# Nanobody substitutions against a Verrucomicrobiae kinase

The target is a non-specific serine/threonine protein kinase from Verrucomicrobiae.

Target sequence: MLHIVTPLIVSKESKSRSTVLWKDPHSPSWVADVFRLWKETARPYPTSDYTVFKNGSRSIVARWKSSDGPFIIKHYKTPGLRRRVRFAFSKSRCMQNWHMSELCHSLGLAVPKFIFVAEERWVGLPGRSLSIMEYIKGIPLHLWATSESRTATEIREVAVKLAKEIDRLSTAMITHGDCKASNIIVTGDHQPYFVDLDGAIQHRSRSAFRKAYFKDARRFRANWLQDDTGELFSNVFSDHPLHS

Starting nanobody (both chains are numbered sequentially): EVQLLESGGGLVQAGDSLRLSCAASGRTDDDYIMGWFRQAPGKEREFVAAIILLDDSTYYADSVKGRFTISRDNAKNTVYLQMNSLKPEDTAIYYCAAYDDISDSNPRTPENYDYWGQGTQVTVSS

Predicted structure:
Amino acid sequence: MLHIVTPLIVSKESKSRSTVLWKDPHSPSWVADVFRLWKETARPYPTSDYTVFKNGSRSIVARWKSSDGPFIIKHYKTPGLRRRVRFAFSKSRCMQNWHMSELCHSLGLAVPKFIFVAEERWVGLPGRSLSIMEYIKGIPLHLWATSESRTATEIREVAVKLAKEIDRLSTAMITHGDCKASNIIVTGDHQPYFVDLDGAIQHRSRSAFRKAYFKDARRFRANWLQDDTGELFSNVFSDHPLHS
Amino acid sequence: EVQLLESGGGLVQAGDSLRLSCAASGRTDDDYIMGWFRQAPGKEREFVAAIILLDDSTYYADSVKGRFTISRDNAKNTVYLQMNSLKPEDTAIYYCAAYDDISDSNPRTPENYDYWGQGTQVTVSS
């Protein structure tokens, strides 16, 4: 049961056009301004303190340094027709990512918390969407672990924490789906955070979970094929997930 | 907006040491990456060293490992490149550079750097 349905607000603009949205009750007031600009333009962000991390064919990912701290703004472009029809019968990428993040957060996992999501709809078909989430201030795991100043003691500390996070995912039969080192951000207090939950799945069967789990384990180990650092991460994935 | 000013270049003999400084002014958040690049006459600009200001993570080109050290002072607005055991092959213009996007970028890639200093000449005679 991957996507727990939470209350969404539907704002109808016309008979054929609506916007579905959710906002954290404690979200900053500027969120309303970002939403209004997003509705009016292709660039819904303030221009100062805005850094684009990724400008791809399907989405733009940017960091915005607000008066209340930095946030990630992700703008999903209108999907192609085939994907739009698929999303009429299932959650869009933006909504799936939001629901999975809420589930992981509720389990005590270190993941970015969402504060706002919105999705345009035309005759029930999804268009473009927007998400705003916590910015995790840190360094991607492979870059962090391969620094010349990094000690084995520090790497082992993070590896232990990461193993605990993988264990928490396992007890809920969740797999990340693309467990590469660039999807793990290490903060200044050496806490690993999982980011980019687009591929994460909560499995209904132990067999499906185990197959996906060992696929993630192979993907993670592949980060270190040209690097002795990988031996310090050898215990992150267990040979016996779902123990107990 | 970050402005970078290098200093400390000069003429030295092989085997000598030299310390370059890069003073940063303007916006100086602790999530910046600061790097040193060099360009010899007739050659492409090449990576030398980088430091991530968040936790002082450091990175070096293979040609300078063990000889060069990147560091910063405790005020966190100046970055240093300590160059020991200098060789004639180290002769180049040395550039300080910076950017603030560590999530998806390689600090060894000059195209990722948004801000550049004017450069300082280092000449190592044999």

All structures and outcomes here are computed rather than measured, so real binding may differ.

## 1. L54Q/D55Y

Q: How does the starting design respond to L54Q/D55Y in CDR2?

A: Predicted binding is reduced. L54 lies against target K137 and G138, whereas Q54 only grazes K137. Y55 gains a hydrogen bond to the target's G138 backbone and nonpolar contacts nearby, but gives up the salt bridge to target R150. Binder D30 and D31 also lose bridges to target K137 and R63. The lost charge pairing may outweigh the gains, and the starting design remains the running best.

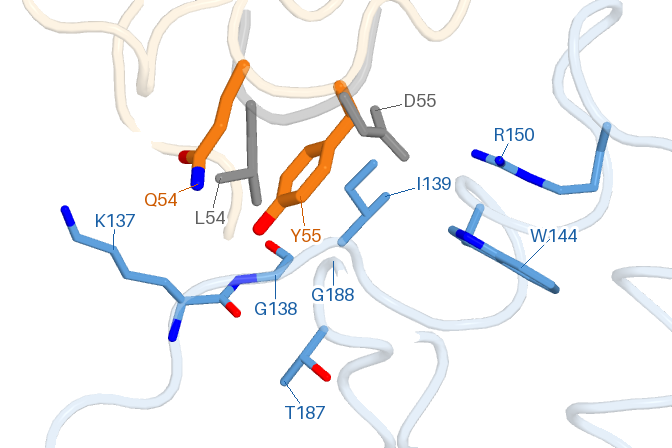
L54Q/D55Y near target K137, G138, I139 and R150, with old side chains gray, new ones orange and target residues blue. Throughout, dashed lines are the polar contacts of just the one model drawn; the text follows the consensus of the predictions, so the two can differ.

## 2. D104G

Q: What happens when D104G removes a side chain from CDR3?

A: The modelled interface improves greatly, making this the running best. D104 has no stable contact, while the G104 backbone hydrogen-bonds to target H142. Binder I102 shifts from target I139 to F53 and R63, and binder D55 now meets I139. Glycine's flexibility may let the loop settle differently.

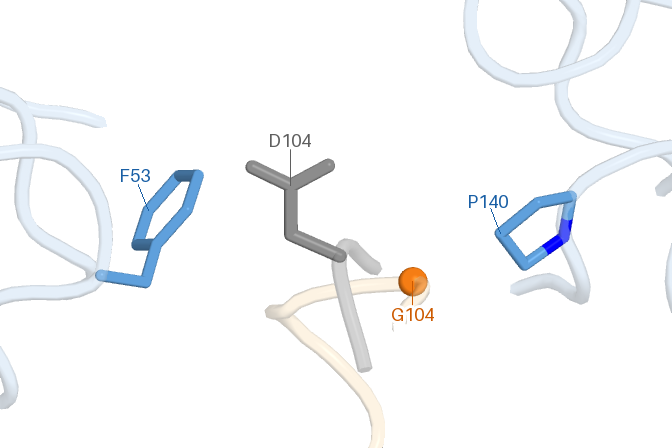
D104G with target F53 and P140.

## 3. D29E

Q: Does D29E, which lengthens a CDR1 acid, matter?

A: Yes: predicted affinity decreases, and the candidate is dropped. Either acid forms a salt bridge with target K65, but with E29 present, binder D31 loses its own bridge to that lysine. The longer side chain may disturb how the neighboring acids share it.

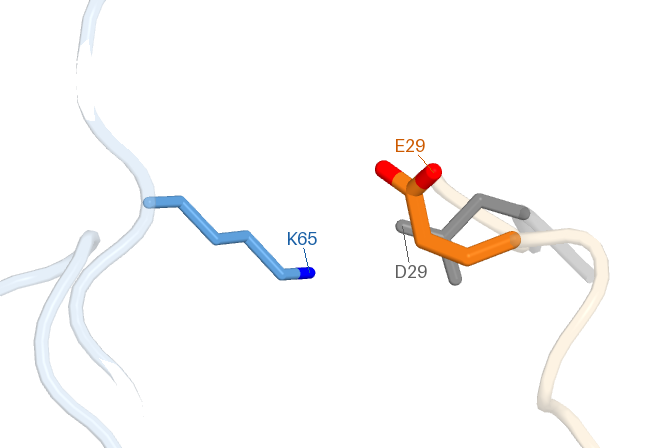
D29E with target K65.

## 4. D100E/D101M

Q: What follows from D100E/D101M in CDR3?

A: Predicted binding is improved, and both substitutions join the running best. D100 pairs only with target R63; the longer E100 also reaches target K65 and hydrogen-bonds to T51. D101 merely brushes target Y135, while M101 rests on the nonpolar I139 and P140. Better reach and a hydrophobic match could both contribute. The gain comes although binder G104 loses its bond to target H142.

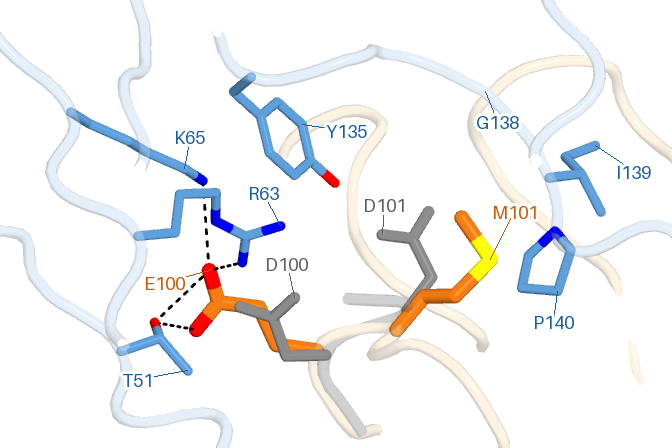
D100E/D101M with target T51, R63, K65, I139 and P140.

## 5. I52K/M101L

Q: How does the design take I52K in CDR2 together with M101L in CDR3?

A: The modelled interface deteriorates sharply, and the pair is discarded. Beforehand, both positions touch target I139, and M101 also covers P140. Afterward, the nanobody cannot be placed reliably, so there are no new contacts to read. Burying lysine's charge against a nonpolar surface is a plausible cause, though M101L may share the blame.

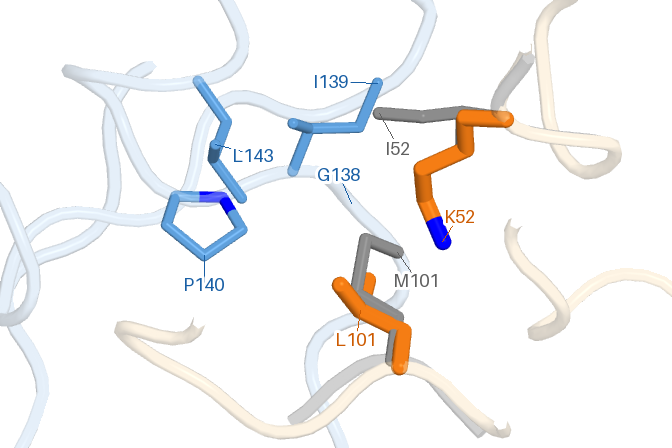
I52K/M101L with target I139, P140 and L143.

## 6. D29L/D31E

Q: What does D29L/D31E do in CDR1?

A: Predicted binding is essentially unchanged, so the running best stays. Both positions lose their salt bridges to target K65, and L29 finds no lasting partner. E31 keeps the bridge to target R63, hydrogen-bonds to Y135 and lies along K137. These contacts may compensate, and binder E100, now available to pair with target K65, may make the CDR1 bridges less important.

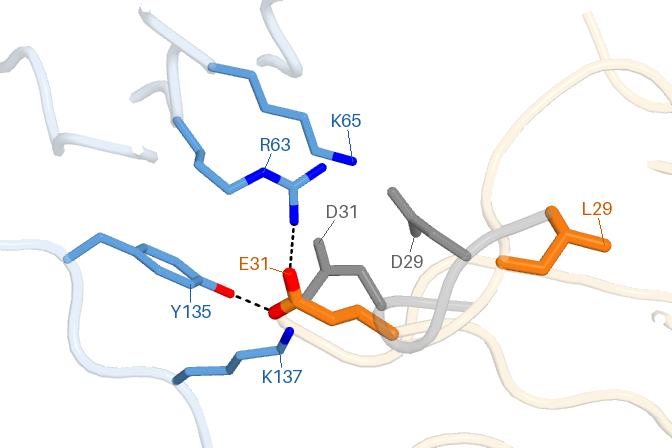
D29L/D31E with target R63, K65, Y135 and K137.

## 7. D30E/I52L

Q: What comes of D30E in CDR1 combined with I52L in CDR2?

A: Predicted affinity holds about level, and neither substitution is kept. E30 bridges to target K137 as D30 does, and L52 takes over the contact with target I139. Preserving the charge at one site and the hydrophobic character at the other appears sufficient, despite some reshuffling nearby.

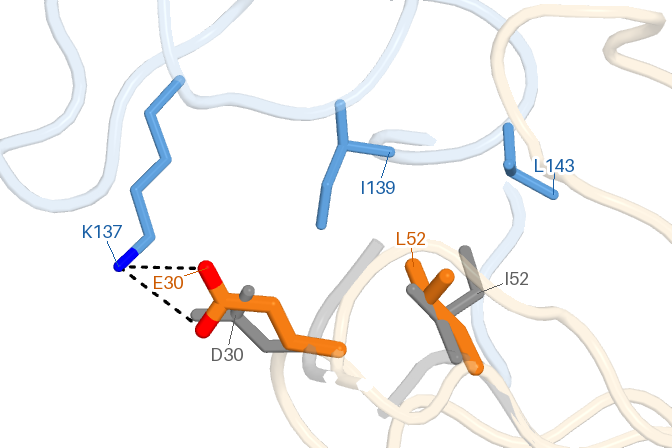
D30E/I52L with target K137, I139 and L143.

## 8. I102V/G104D

Q: Where does I102V/G104D, which returns aspartate to position 104, leave the design?

A: Predicted affinity increases, and this becomes the running best. The smaller V102 still sits against target F53. D104, like the glycine it replaces, touches the target only lightly. The backbone of binder S105 gains a hydrogen bond to target H142, while binder S103 loses its bond to target S182.

These contacts do not clearly explain the gain, and neither substitution can be credited alone. The earlier benefit of glycine may have depended on the surrounding loop, which has since changed.

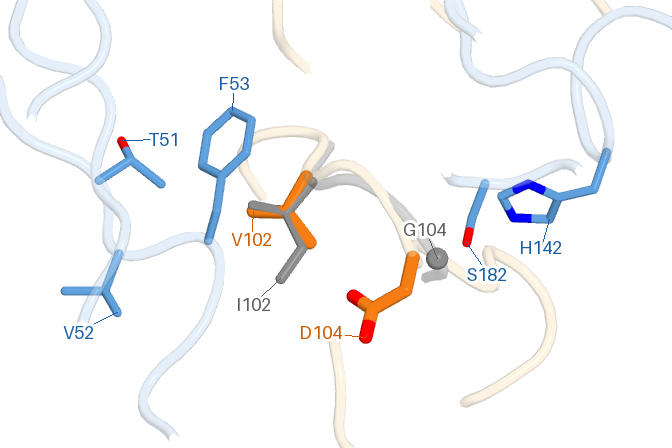
I102V/G104D with target F53, H142 and S182.

## 9. E100N/M101Y

Q: How does E100N/M101Y in CDR3 compare with the running best?

A: Predicted binding is reduced, so E100 and M101 stay. The shorter, neutral N100 loses the salt bridges to target R63 and K65 and the hydrogen bond to T51. Y101 still covers target I139 and P140 and extends to L143. That extra coverage probably cannot repay the lost charge pairing, although the two effects are not separated.

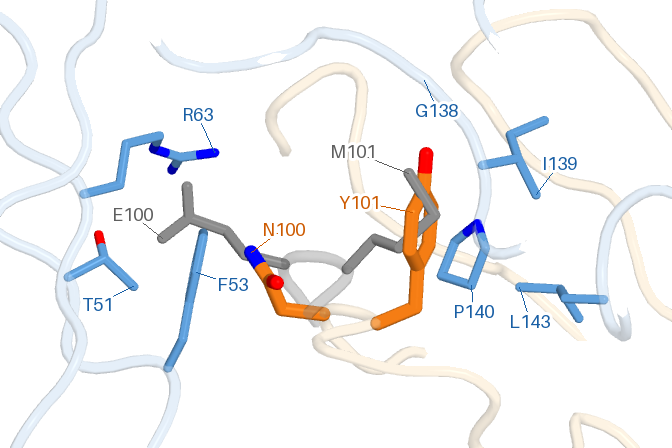
E100N/M101Y with target T51, R63, I139, P140 and L143.

## 10. S57L/Y59F

Q: What is the effect of replacing two CDR2 hydroxyl-bearing residues, in S57L/Y59F?

A: The modelled interface deteriorates, and the candidate is set aside. L57 trades serine's hydrogen bond to target R150 for contact with I139, W144, S147 and R150. F59 stays against target L143 and S147, but loses T146 and the hydrogen bond to the L143 backbone. This suggests that added nonpolar contact is a poor replacement for these polar links.

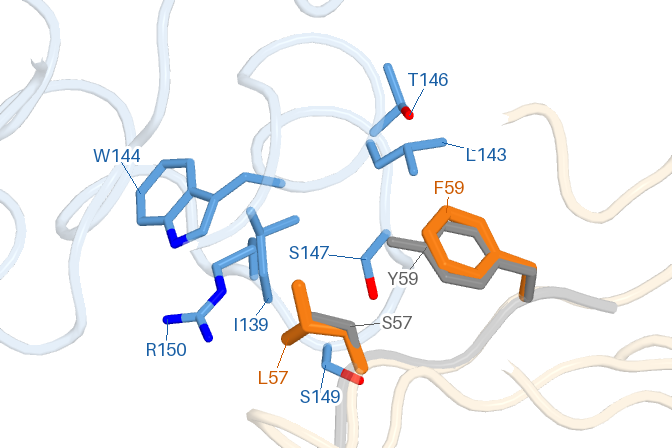
S57L/Y59F with target I139, L143, W144, S147 and R150.

## 11. D104E

Q: What does a longer CDR3 acid do in D104E?

A: It leaves predicted binding about the same, and D104 is retained. Aspartate only skims target F53, H142 and S182, whereas glutamate reaches a salt bridge with target K180. Salt bridges exposed to water often yield little net benefit, which may be the case here.

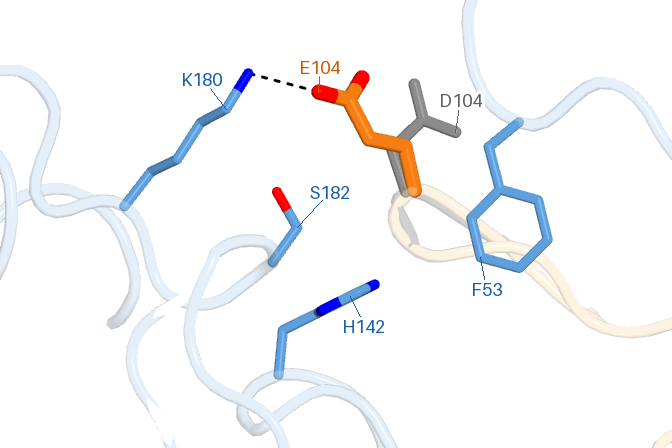
D104E with target F53, H142, K180 and S182.

## 12. Y59D/S103K

Q: How do Y59D in CDR2 and S103K in CDR3 fare together?

A: Predicted affinity decreases steeply, and neither is carried forward. D59 loses the tyrosine's hydrogen bond and its contacts with target L143, T146 and S147. K103 leans on target S182, which serine only brushes, and binder S105 loses its bond to target H142. Removing the aromatic ring is a likely cost, but the lysine may add to it.

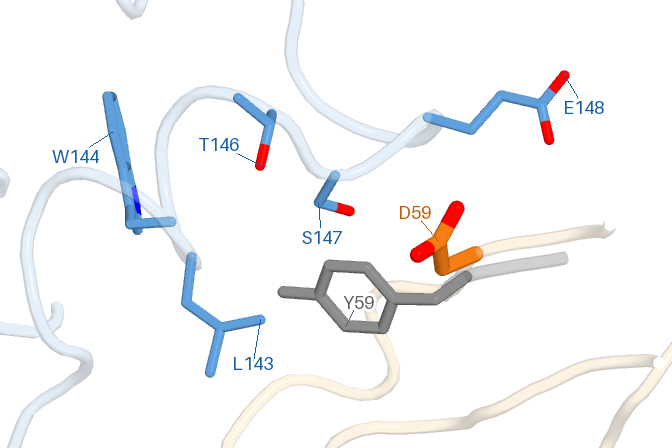
Y59D with target L143, T146, S147 and E148.

## 13. V102N/S105M

Q: What does V102N/S105M do to the CDR3 loop's fit?

A: Predicted binding is reduced, leaving the running best in place. N102 still meets target F53, though a polar amide probably suits that ring less than valine does. M105 has no persistent contact, and the backbone bond to target H142 disappears. Since methionine has the same backbone groups as serine, that loss hints at a shift in the loop.

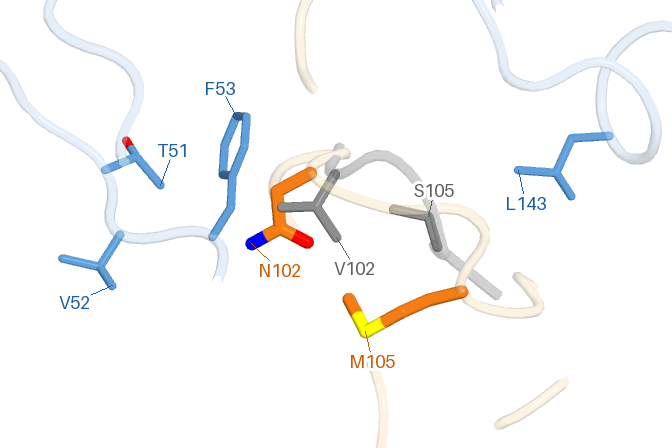
V102N/S105M with target F53 and L143.

## 14. Y59S

Q: What happens with Y59S alone, which keeps a CDR2 hydroxyl but removes the ring?

A: The modelled interface deteriorates, so Y59 stays. Serine keeps none of tyrosine's contacts with target L143, T146 and S147, and a new hydrogen bond from binder D104 to target S182 does not make up the difference. In line with the F59 and D59 candidates, the site seems to favor a ring that both covers the surface and holds a hydroxyl within reach of the target's L143 backbone.

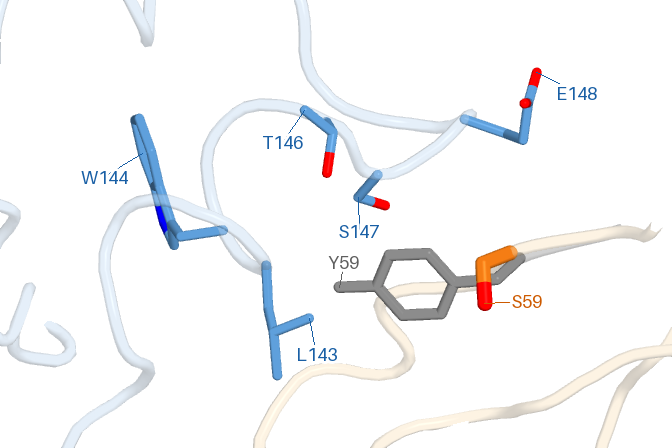
Y59S with target L143, T146 and S147.

## The resulting design

The best design overall is candidate 8, which differs from the start by D100E/D101M/I102V. Its predicted binding is greatly improved, and its interface is modelled with confidence.

Final sequence: EVQLLESGGGLVQAGDSLRLSCAASGRTDDDYIMGWFRQAPGKEREFVAAIILLDDSTYYADSVKGRFTISRDNAKNTVYLQMNSLKPEDTAIYYCAAYEMVSDSNPRTPENYDYWGQGTQVTVSS

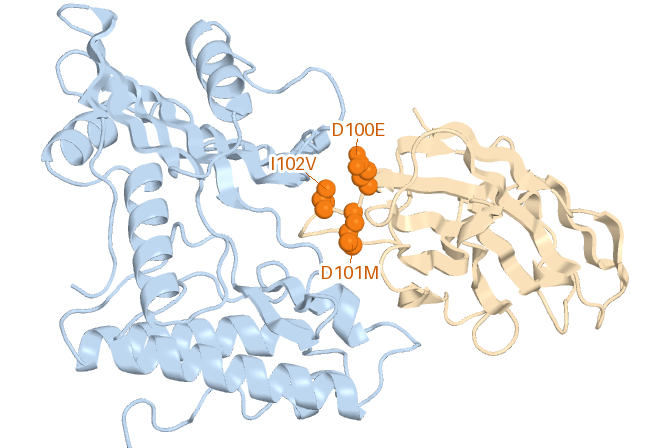
The final complex, with the target pale blue, the binder pale orange and side chains that differ from the start as orange spheres.

## What this target wants

The predictions favor acids facing the target's basic residues: binder E100 and D31 at target R63 and K65, and binder D55 at target R150. Beside these, they favor hydrophobic side chains, with binder I52 (or leucine), L54 and M101 around target I139, and binder V102 against target F53.

The clearest single preference is tyrosine at binder position 59, along the target helix bearing L143. The best models also keep binder S57 bonded to target R150 and the binder S105 backbone bonded to target H142. Binder position 104 is more accommodating, with a preference that appears to depend on its neighbors.

The predictions argue against shrinking Y59 and, less directly because those substitutions come in pairs, against placing a charge at binder position 52 or neutralizing binder D55 or E100. An extra contact or a longer acid does not by itself improve predicted binding.